The starting design was a nanobody that sat with all three of its binding loops, the CDRs, against a bacterial polymerase nucleotidyl transferase domain-containing protein.

Here is the target: MINIEKLKEDIINRLKPLDLEQIILFGSYAYGTPTKDSDIDLYVVTKDDYIPQSYRENIDIKLKVSRAIKDLQKIIPIDTITHTKAMNKKFIQMGSMFSKEILNKGIQIYG

And here is the starting nanobody: EVQLVESGGGLVQPGGSLRLSCAASGFLFGVRDFSWVRQAPGKGLEWVATIMHFGGLTDYVDSVKGRFTISRDNAKKSLYLQMNSLRAEDTAVYYCAKGPFLYAPGASRGQGTLVTVSS

Computed backbone of the complex, before any changes:
């Protein structure tokens, strides 16, 4: 029993200070039939214009997003995919079924 | 439903090798990072290795560098851990986990597969 509109607002408020490029809701809450056990699926793009060249750089970017919503994770599973702007550009160029699903079917909630 | 199922554990002598597998379902596999973690008897969880979905980036705990190799096959929705030159201290239940974060409470992981390294 989740108030999705309140949860979206809570997510945006916590992520706004990170000055992100965009946030896209995808998965069952965007275009499916969510259940009580469904994850919230977020695709997050930072304004960083580089591709991380090491595990540490990549994990540091992901940690900023994860920490900002950690308290919400205690209420509902939130599954995030975090890309820099540069990674997002490559993600789009690859044209995978995943990029098309997220970008064409997802709902932009910020940016 | 998110599912992660580990397999490939067993009893092996020091210096031996094992290959662990993790079959995943119920989520978009190809855009996710994955980790192997392990729990020795009576101990807490220890991060072993992570593989990122982008750029082929990997990292390992120092004690396994050069001996263990994490890999993935996105088409088969499978994660692997090749373990060579096994030592007694590698004895543990090994879990695959969704995500790069070692210590997140409630992180999705499987039921585990036991690796015993003993003479």
């Amino acid at each position: 029993m989740i108030n999705i509109e309140k949860l979206k607002e809570d997510i945006i408020n916590r992520l706004k200070p990170l000055d992100l490029e965009q946030i896209i809701l995808f998965g069952s809450y965007a275009y499916g039939t969510p259940t009580k056990d469904s994850d919230i699926d977020l695709y997050v793009v930072t304004k960083d214009d580089y591709i991380p060249q090491s595990y540490r750089e990549n994990i540091d970017i992901k940690l900023k997003v994860s920490r900002a919503i950690k308290d919400l994770q205690k209420i509902i599973p939130i599954d995030t995919i975090t890309h820099t702007k540069a990674m997002n550009k490559k993600f789009i160029q690859m044209g995978s079924m995943f990029s098309k699903e997220i970008l064409n079917k997802g709902i932009q909630i910020y940016g | 439903e998110v599912q992660l199922v580990e397999s490939g554990g067993g009893l092996v002598q020091p210096g031996g090798s094992l290959r662990l597998s993790c079959a995943a379902s119920g989520f978009l596999f190809g855009v996710r990072d994955f980790s192997w973690v392990r729990q020795a008897p009576g101990k807490g969880l220890e991060w072993v290795a992570t593989i990122m979905h982008f750029g082929g980036l990997t990292d390992y705990v120092d004690s396994v560098k050069g001996r263990f190799t994490i890999s993935r096959d996105n088409a088969k929705k499978s994660l692997y851990l090749q373990m060579n030159s096994l030592r007694a201290e590698d004895t543990a239940v090994y879990y695959c986990a969704k995500g790069p974060f070692l210590y997140a409470p409630g992180a999705s992981r499987g039921q585990g597969t036991l690796v015993t390294v003993s003479s």

The binder's Arg32, Asp33 and Lys98 paired with opposite charges on the target. Around them, CDR1 covered a patch rich in phenylalanine, CDR2 gathered around the target's Tyr55, and Phe101 of CDR3 lay along a target helix. Every structure and binding effect we will discuss came from computation, not from measurement. Each variant was built from, and compared with, the best design so far, which we will call the reference.

We begin with three mutations in the binder: Leu28 to Ile, Arg32 to Asn and Lys98 to Tyr. Leu28 had rested on the target's Phe26 and Phe98, Arg32 had formed salt bridges with its Asp41 and Asp79, and Lys98 with its Asp39 and Asp79. Predicted binding was reduced. No reliable pose emerged, but removing positive charges from an acidic patch was a plausible cause.

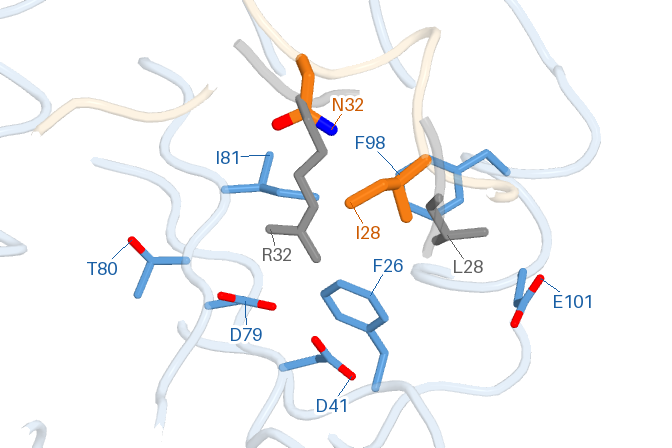
Leu28 to Ile and Arg32 to Asn, with old side chains in gray, new ones in orange, and target residues, including Phe26, Asp41, Asp79 and Phe98, in blue. The close-ups each come from a single predicted structure, whose polar contacts are dashed; the discussion ignores those that don't recur across predictions.

The next variant combined Leu28 to Pro, Met52 to Leu and Phe54 to Arg. Leu28 had sat on the aromatic patch, while in CDR2 Met52 had touched the target's Tyr55, Asn58 and Ile59, and Phe54 its Ile51, Met87 and Lys90. The result was a large predicted loss. The binder could not be placed with certainty, though proline may have distorted CDR1, and arginine may have suited a greasy site poorly.

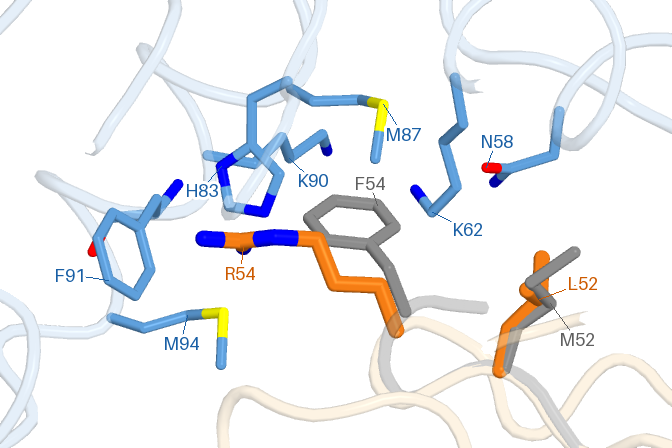
Phe54 to Arg and Met52 to Leu, overlaid on the reference pose, near target Asn58, Met87 and Lys90.

Then came Asp33 to Trp, His53 to Leu and Asp59 to Leu. The old residues had supplied, respectively, a salt bridge to the target's Lys62, a hydrogen bond to its His83 and contact with its Tyr55. This set was predicted to destabilize the complex severely. With no trustworthy pose, we can only suspect that hydrophobic groups failed to replace those polar pairings.

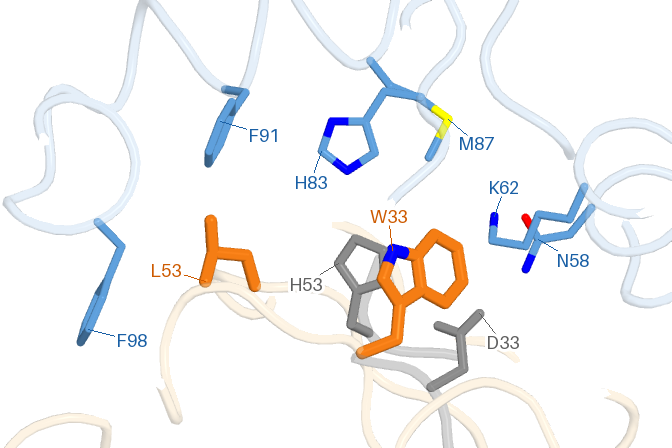
Asp33 to Trp and His53 to Leu, with target Lys62 and His83.

Arg32 to Lys was tried alone, where the arginine had paired with the target's Asp41 and Asp79 and leaned on Ile81. Predicted binding was essentially unchanged, and the reference stood. Lysine kept the salt bridges but let go of Ile81. Elsewhere, binder Leu57 gained target Asn58, and binder Phe54 lost target Ile51. Positive charge probably mattered more here than exact shape.

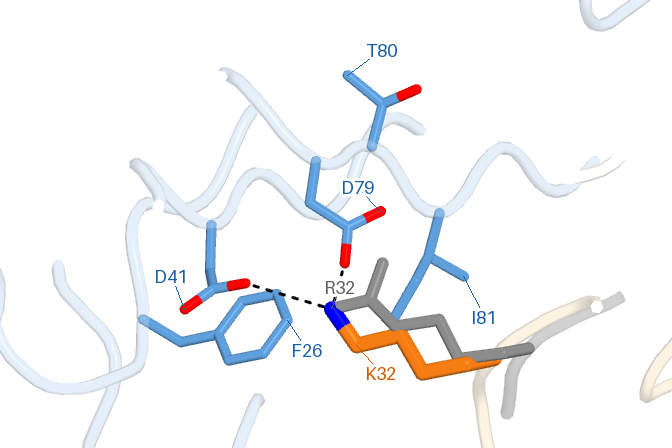
Arg32 to Lys beside target Asp41, Asp79 and Ile81.

Met52 to Leu was also tried alone, at the CDR2 position facing the target's helical Tyr55, Asn58 and Ile59. It was predicted to boost binding greatly, and this variant became the reference. Leucine held Tyr55 and Asn58 but not Ile59, and binder Phe54 lost target Lys90, so the contacts did not explain the gain. Perhaps the less flexible leucine filled the space while giving up less freedom of motion. Notice that the same mutation had earlier been part of a losing combination.

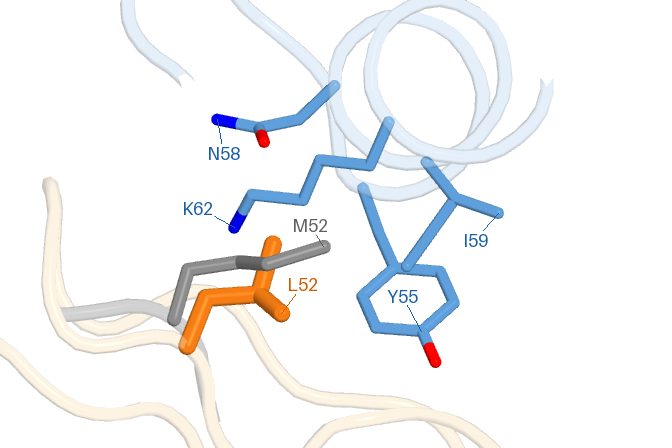
Met52 to Leu against target Tyr55, Asn58 and Ile59.

With Leu52 in place, the next variant carried Thr50 to Val, Tyr103 to Leu and Pro105 to Ile. Thr50 had lain against the target's Tyr55, while Tyr103 had only grazed its Ser66, and Pro105 its Gln73 and Lys74. Predicted binding fell sharply, and the pose was uncertain. Losing the threonine hydroxyl or reshaping CDR3 could have been responsible.

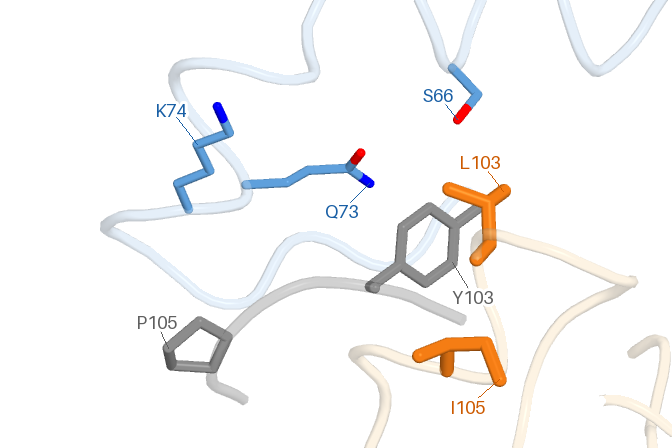
Tyr103 to Leu and Pro105 to Ile, overlaid on the reference pose, near target Ser66, Gln73 and Lys74.

Arg32 to Pro, Leu52 to Ile and Ser108 to Gly followed. Arg32 had engaged the target's Asp41 and Asp79, Leu52 its Tyr55 and Asn58, and Ser108 had no lasting partner. Together they were predicted to diminish binding greatly. There was no dependable structure to inspect, but proline was a natural suspect, since it removes the charge and constrains the backbone.

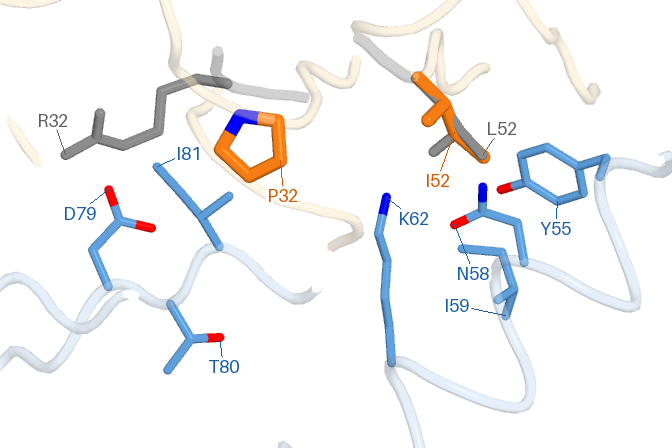
Arg32 to Pro and Leu52 to Ile, overlaid on the reference pose, with target Tyr55, Asn58 and Asp79.

Now consider Phe101 to Asp. The ring had stretched along the target's Ile59, Lys62, Leu63 and Ser66. This brought a predicted loss. Aspartate kept only Leu63, although binder Pro105 settled against target Gln73. A short, charged side chain probably could not cover that largely hydrophobic helix face.

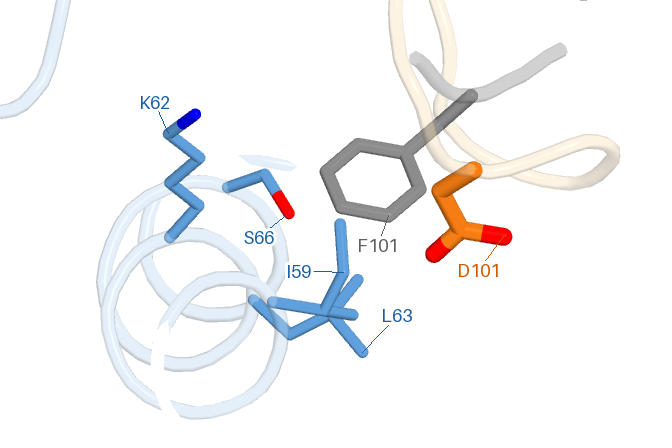
Phe101 to Asp beside target Ile59, Lys62, Leu63 and Ser66.

Phe54 to Lys changed another ring, one that had nestled against the target's Ile51 and Met87. The mutation was predicted to destabilize the complex. Lysine reached Ile51 but not Met87, suggesting that a slender, charged chain was a poor substitute for a broad nonpolar surface.

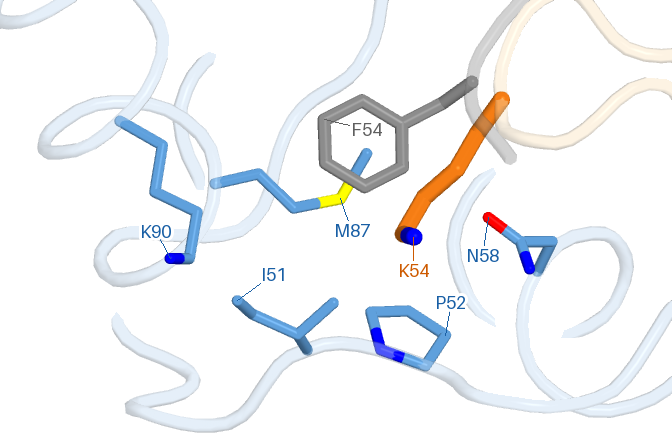
Phe54 to Lys near target Ile51, Met87 and Lys90.

The next variant joined Asp33 to Gln, Tyr103 to Asn and Gly106 to Ile. Asp33 had paired with the target's Lys62, Tyr103 had brushed its Ser66, and Gly106 had made no regular contact. Predicted binding was much reduced. Gln33 still touched Lys62, without the salt bridge, Asn103 skimmed target Lys70, and Ile106 found no partner. Binder Phe101 also lost target Lys62, Leu63 and Ser66, though neighboring Leu102 picked up Leu63. The missing charge pair and the disturbed CDR3 may both have contributed.

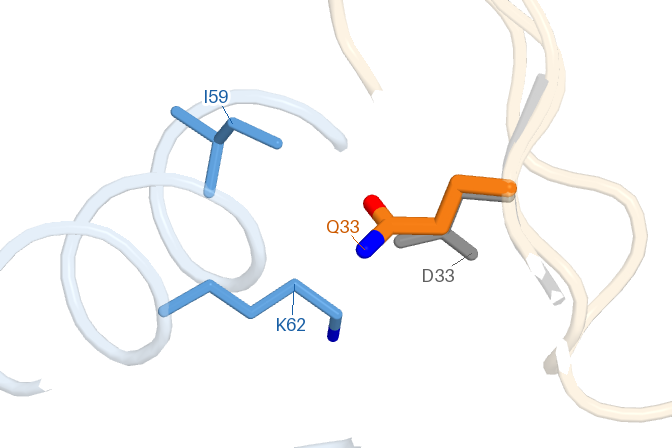
Asp33 to Gln with target Ile59 and Lys62.

Asp59 to Met altered a binder residue that had rested against the target's Tyr55. It was predicted to diminish binding. Methionine touched the same tyrosine, so the contacts left this result unexplained.

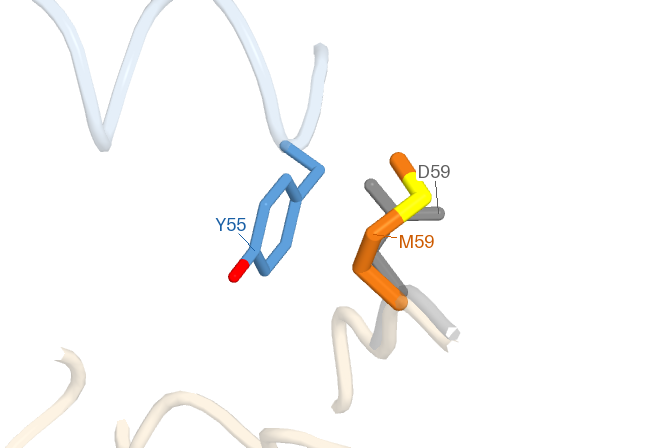
Asp59 to Met beside target Tyr55.

Phe34 to Leu, Leu57 to Phe and Ala104 to Ser came together. Of the old residues, only Leu57 had steadily met the target, at Ser54 and Tyr55. Predicted binding stayed about level, and the mutations were not kept. Phe57 extended the contact to target Gln53, and Ser104 grazed target Gln73. Either these additions were worth little or something else in the set offset them.

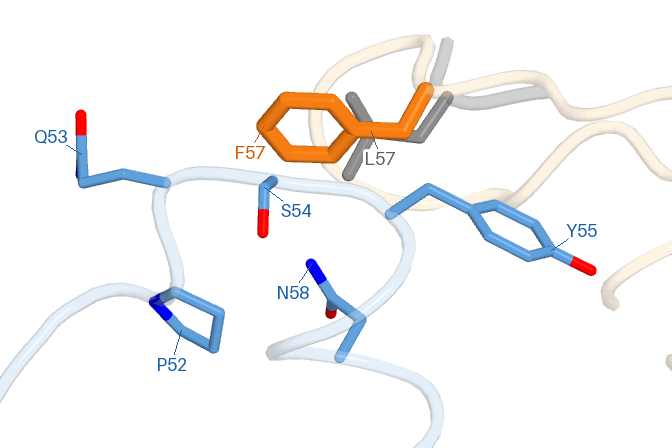
Leu57 to Phe along target Gln53, Ser54 and Tyr55.

Gly30 to Ala added a methyl group where CDR1 had scarcely reached the target's Phe98. There was no clear predicted gain or loss, so glycine stayed. Alanine did make fuller contact with Phe98, apparently too little to matter.

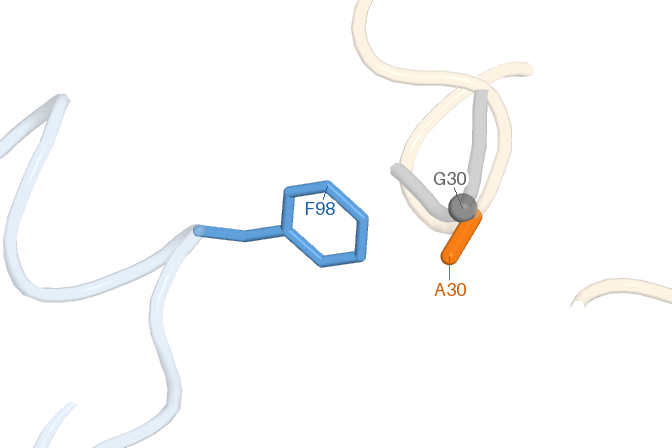
Gly30 to Ala next to target Phe98.

Next were Gly30 to Thr, Phe101 to Met and Pro105 to Thr. Phe101 had covered the target helix from Ile59 to Ser66, while Gly30 had lightly touched the target's Phe98, and Pro105 its Gln73 and Lys74. Predicted binding was reduced. Thr30 met Phe98 as binder Val31 lost it, and neither Met101 nor Thr105 held on to the target. The vacated helix was a likely cause, though this variant did not isolate it.

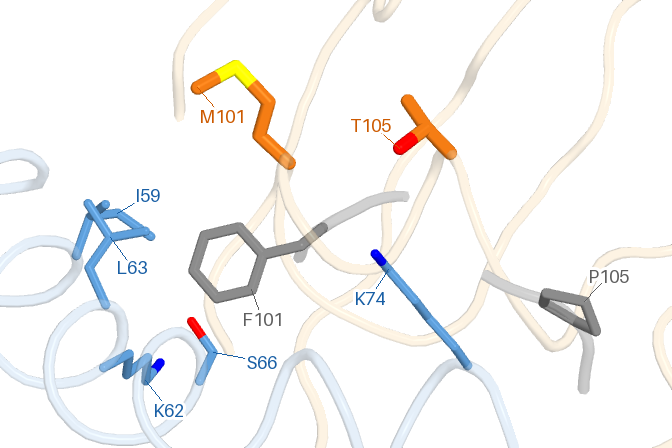
Phe101 to Met and Pro105 to Thr, with target Ile59, Leu63, Ser66 and Lys74.

Phe101 to Tyr put a hydroxyl on the ring that had lain across the target's Ile59, Lys62, Leu63 and Ser66. The outcome was a predicted loss. Tyrosine merely brushed Ser66, and binder Phe54 traded target Ile51 for Lys90. The site seemed unable to accommodate even this small polar addition.

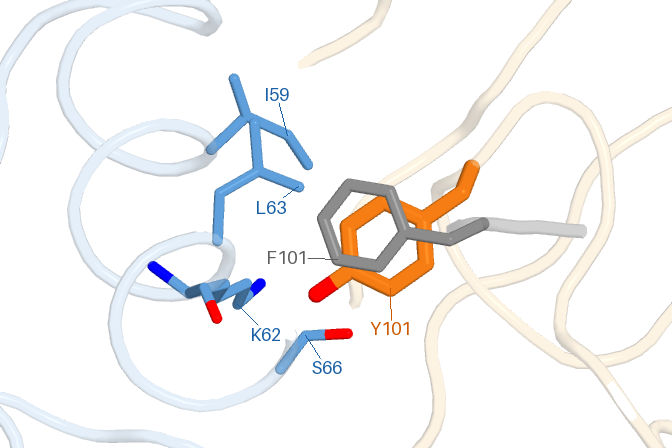
Phe101 to Tyr beside target Ile59, Lys62, Leu63 and Ser66.

Another variant carried Thr50 to His, Leu52 to Phe and Phe101 to Ile. Thr50 and Leu52 had shared the target's Tyr55, Leu52 had also met Asn58, and Phe101 had sat farther along that helix. The combination was predicted to destabilize the complex greatly. His50 kept Tyr55 and hydrogen-bonded to Asn58, while Phe52 lay against target Pro52, Ser54 and Asn58. But Ile101 had no stable contact, even as binder Tyr103 reached target Leu63. Binder Phe54 also lost target Ile51, and binder Leu57 lost target Ser54 and Tyr55. Crowding in CDR2 and the missing CDR3 ring probably outweighed the new hydrogen bond.

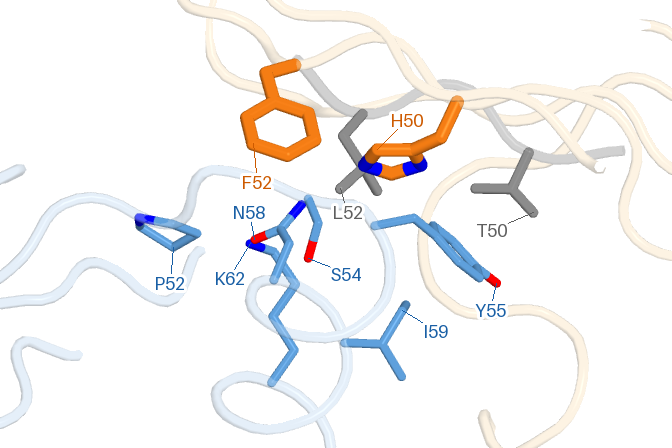
Leu52 to Phe and Thr50 to His, among target Pro52, Ser54, Tyr55 and Asn58.

Then came Asp33 to Tyr, Thr50 to Phe and Phe54 to Arg. Asp33 had paired with the target's Lys62, Thr50 had touched its Tyr55, and Phe54 its Ile51 and Met87. A large predicted loss followed, with no well-defined pose. A broken salt bridge, extra bulk and a charge on a nonpolar patch were all possible reasons.

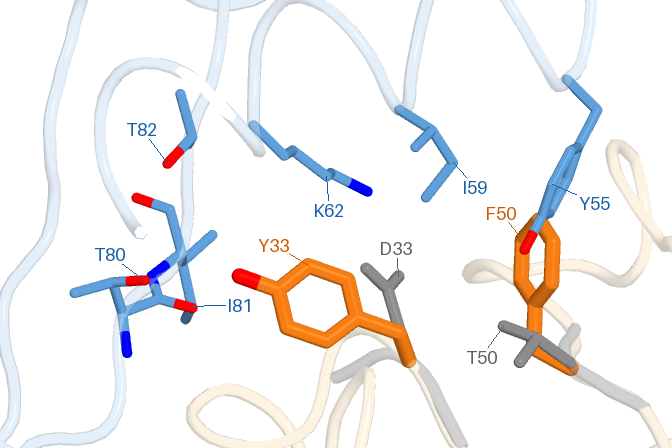
Asp33 to Tyr and Thr50 to Phe, overlaid on the reference pose, near target Tyr55, Ile59 and Lys62.

Gly55 to Leu, Leu57 to Phe and Ala107 to Ser formed the next set. Leu57 had rested on the target's Ser54 and Tyr55, and the others had no consistent partner. Predicted binding was improved, and all three mutations entered the reference. Phe57 added target Gln53, while the binder's Leu55 and Ser107 still made no steady contact. The broader ring may have helped, but it had made the same contacts in an earlier, neutral variant. Effects on loop shape were also possible, so the credit belonged to the set.

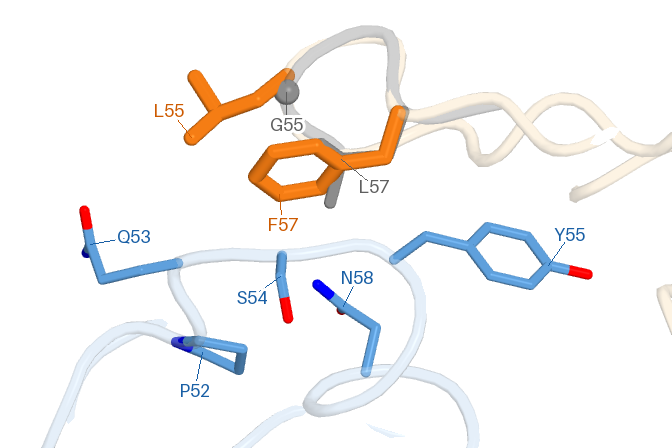
Leu57 to Phe and Gly55 to Leu, near target Gln53, Ser54 and Tyr55.

Val31 to Ile enlarged a CDR1 residue that had sat among the target's Ile81, Phe91 and Phe98. Predicted binding was about the same, and valine was retained. Isoleucine kept Ile81 and Phe91 but not Phe98, suggesting some tolerance for either branched hydrophobic side chain.

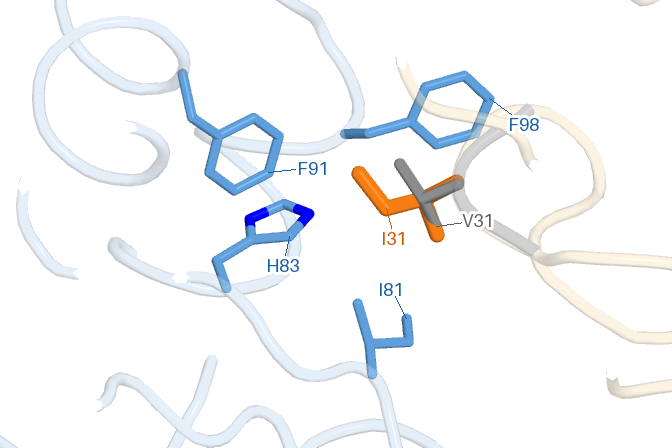
Val31 to Ile among target Ile81, Phe91 and Phe98.

That left this as the best design overall: EVQLVESGGGLVQPGGSLRLSCAASGFLFGVRDFSWVRQAPGKGLEWVATILHFLGFTDYVDSVKGRFTISRDNAKKSLYLQMNSLRAEDTAVYYCAKGPFLYAPGSSRGQGTLVTVSS

It carried Met52 to Leu, Gly55 to Leu, Leu57 to Phe and Ala107 to Ser, and its predicted binding was far better than at the start, although the modelled interface was only moderately certain. In that model, binder Leu28 also reached target Glu101 and Ile102, and binder Tyr103 hydrogen-bonded to target Ser66 and leaned on Lys70.

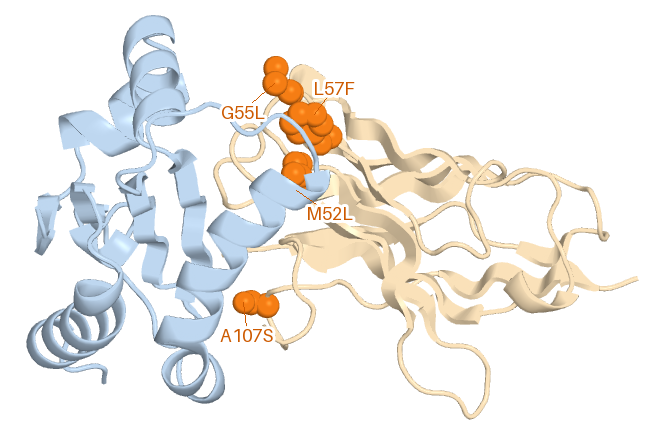
The final complex, with the target in pale blue, the binder in pale orange and side chains that differ from the start as orange spheres.

So what does this target want from a binder? The predictions favored matched charges: Arg or Lys at binder position 32 and Lys98 facing the target's aspartates, and Asp33 facing its Lys62, though those last two binder residues were changed only in combinations. They also favored well-fitted nonpolar side chains, with Leu rather than Met at 52 against the target's Tyr55 and Asn58, Phe54 against its Ile51 and Met87, and Phe101 along its helix. Val or Ile served at binder position 31, and Leu or Phe at 57. The binder's Asp59 was preferred to Met, and its Leu28, Thr50 and His53 seemed worth keeping, on the weaker evidence of combined mutations.

The predictions argued against putting charges in place of the binder's rings at 54 and 101, against even tyrosine at 101, and against combinations that broke salt bridges, brought proline into CDR1 or crowded positions 50 and 52. An added contact, by itself, was no promise of a predicted gain.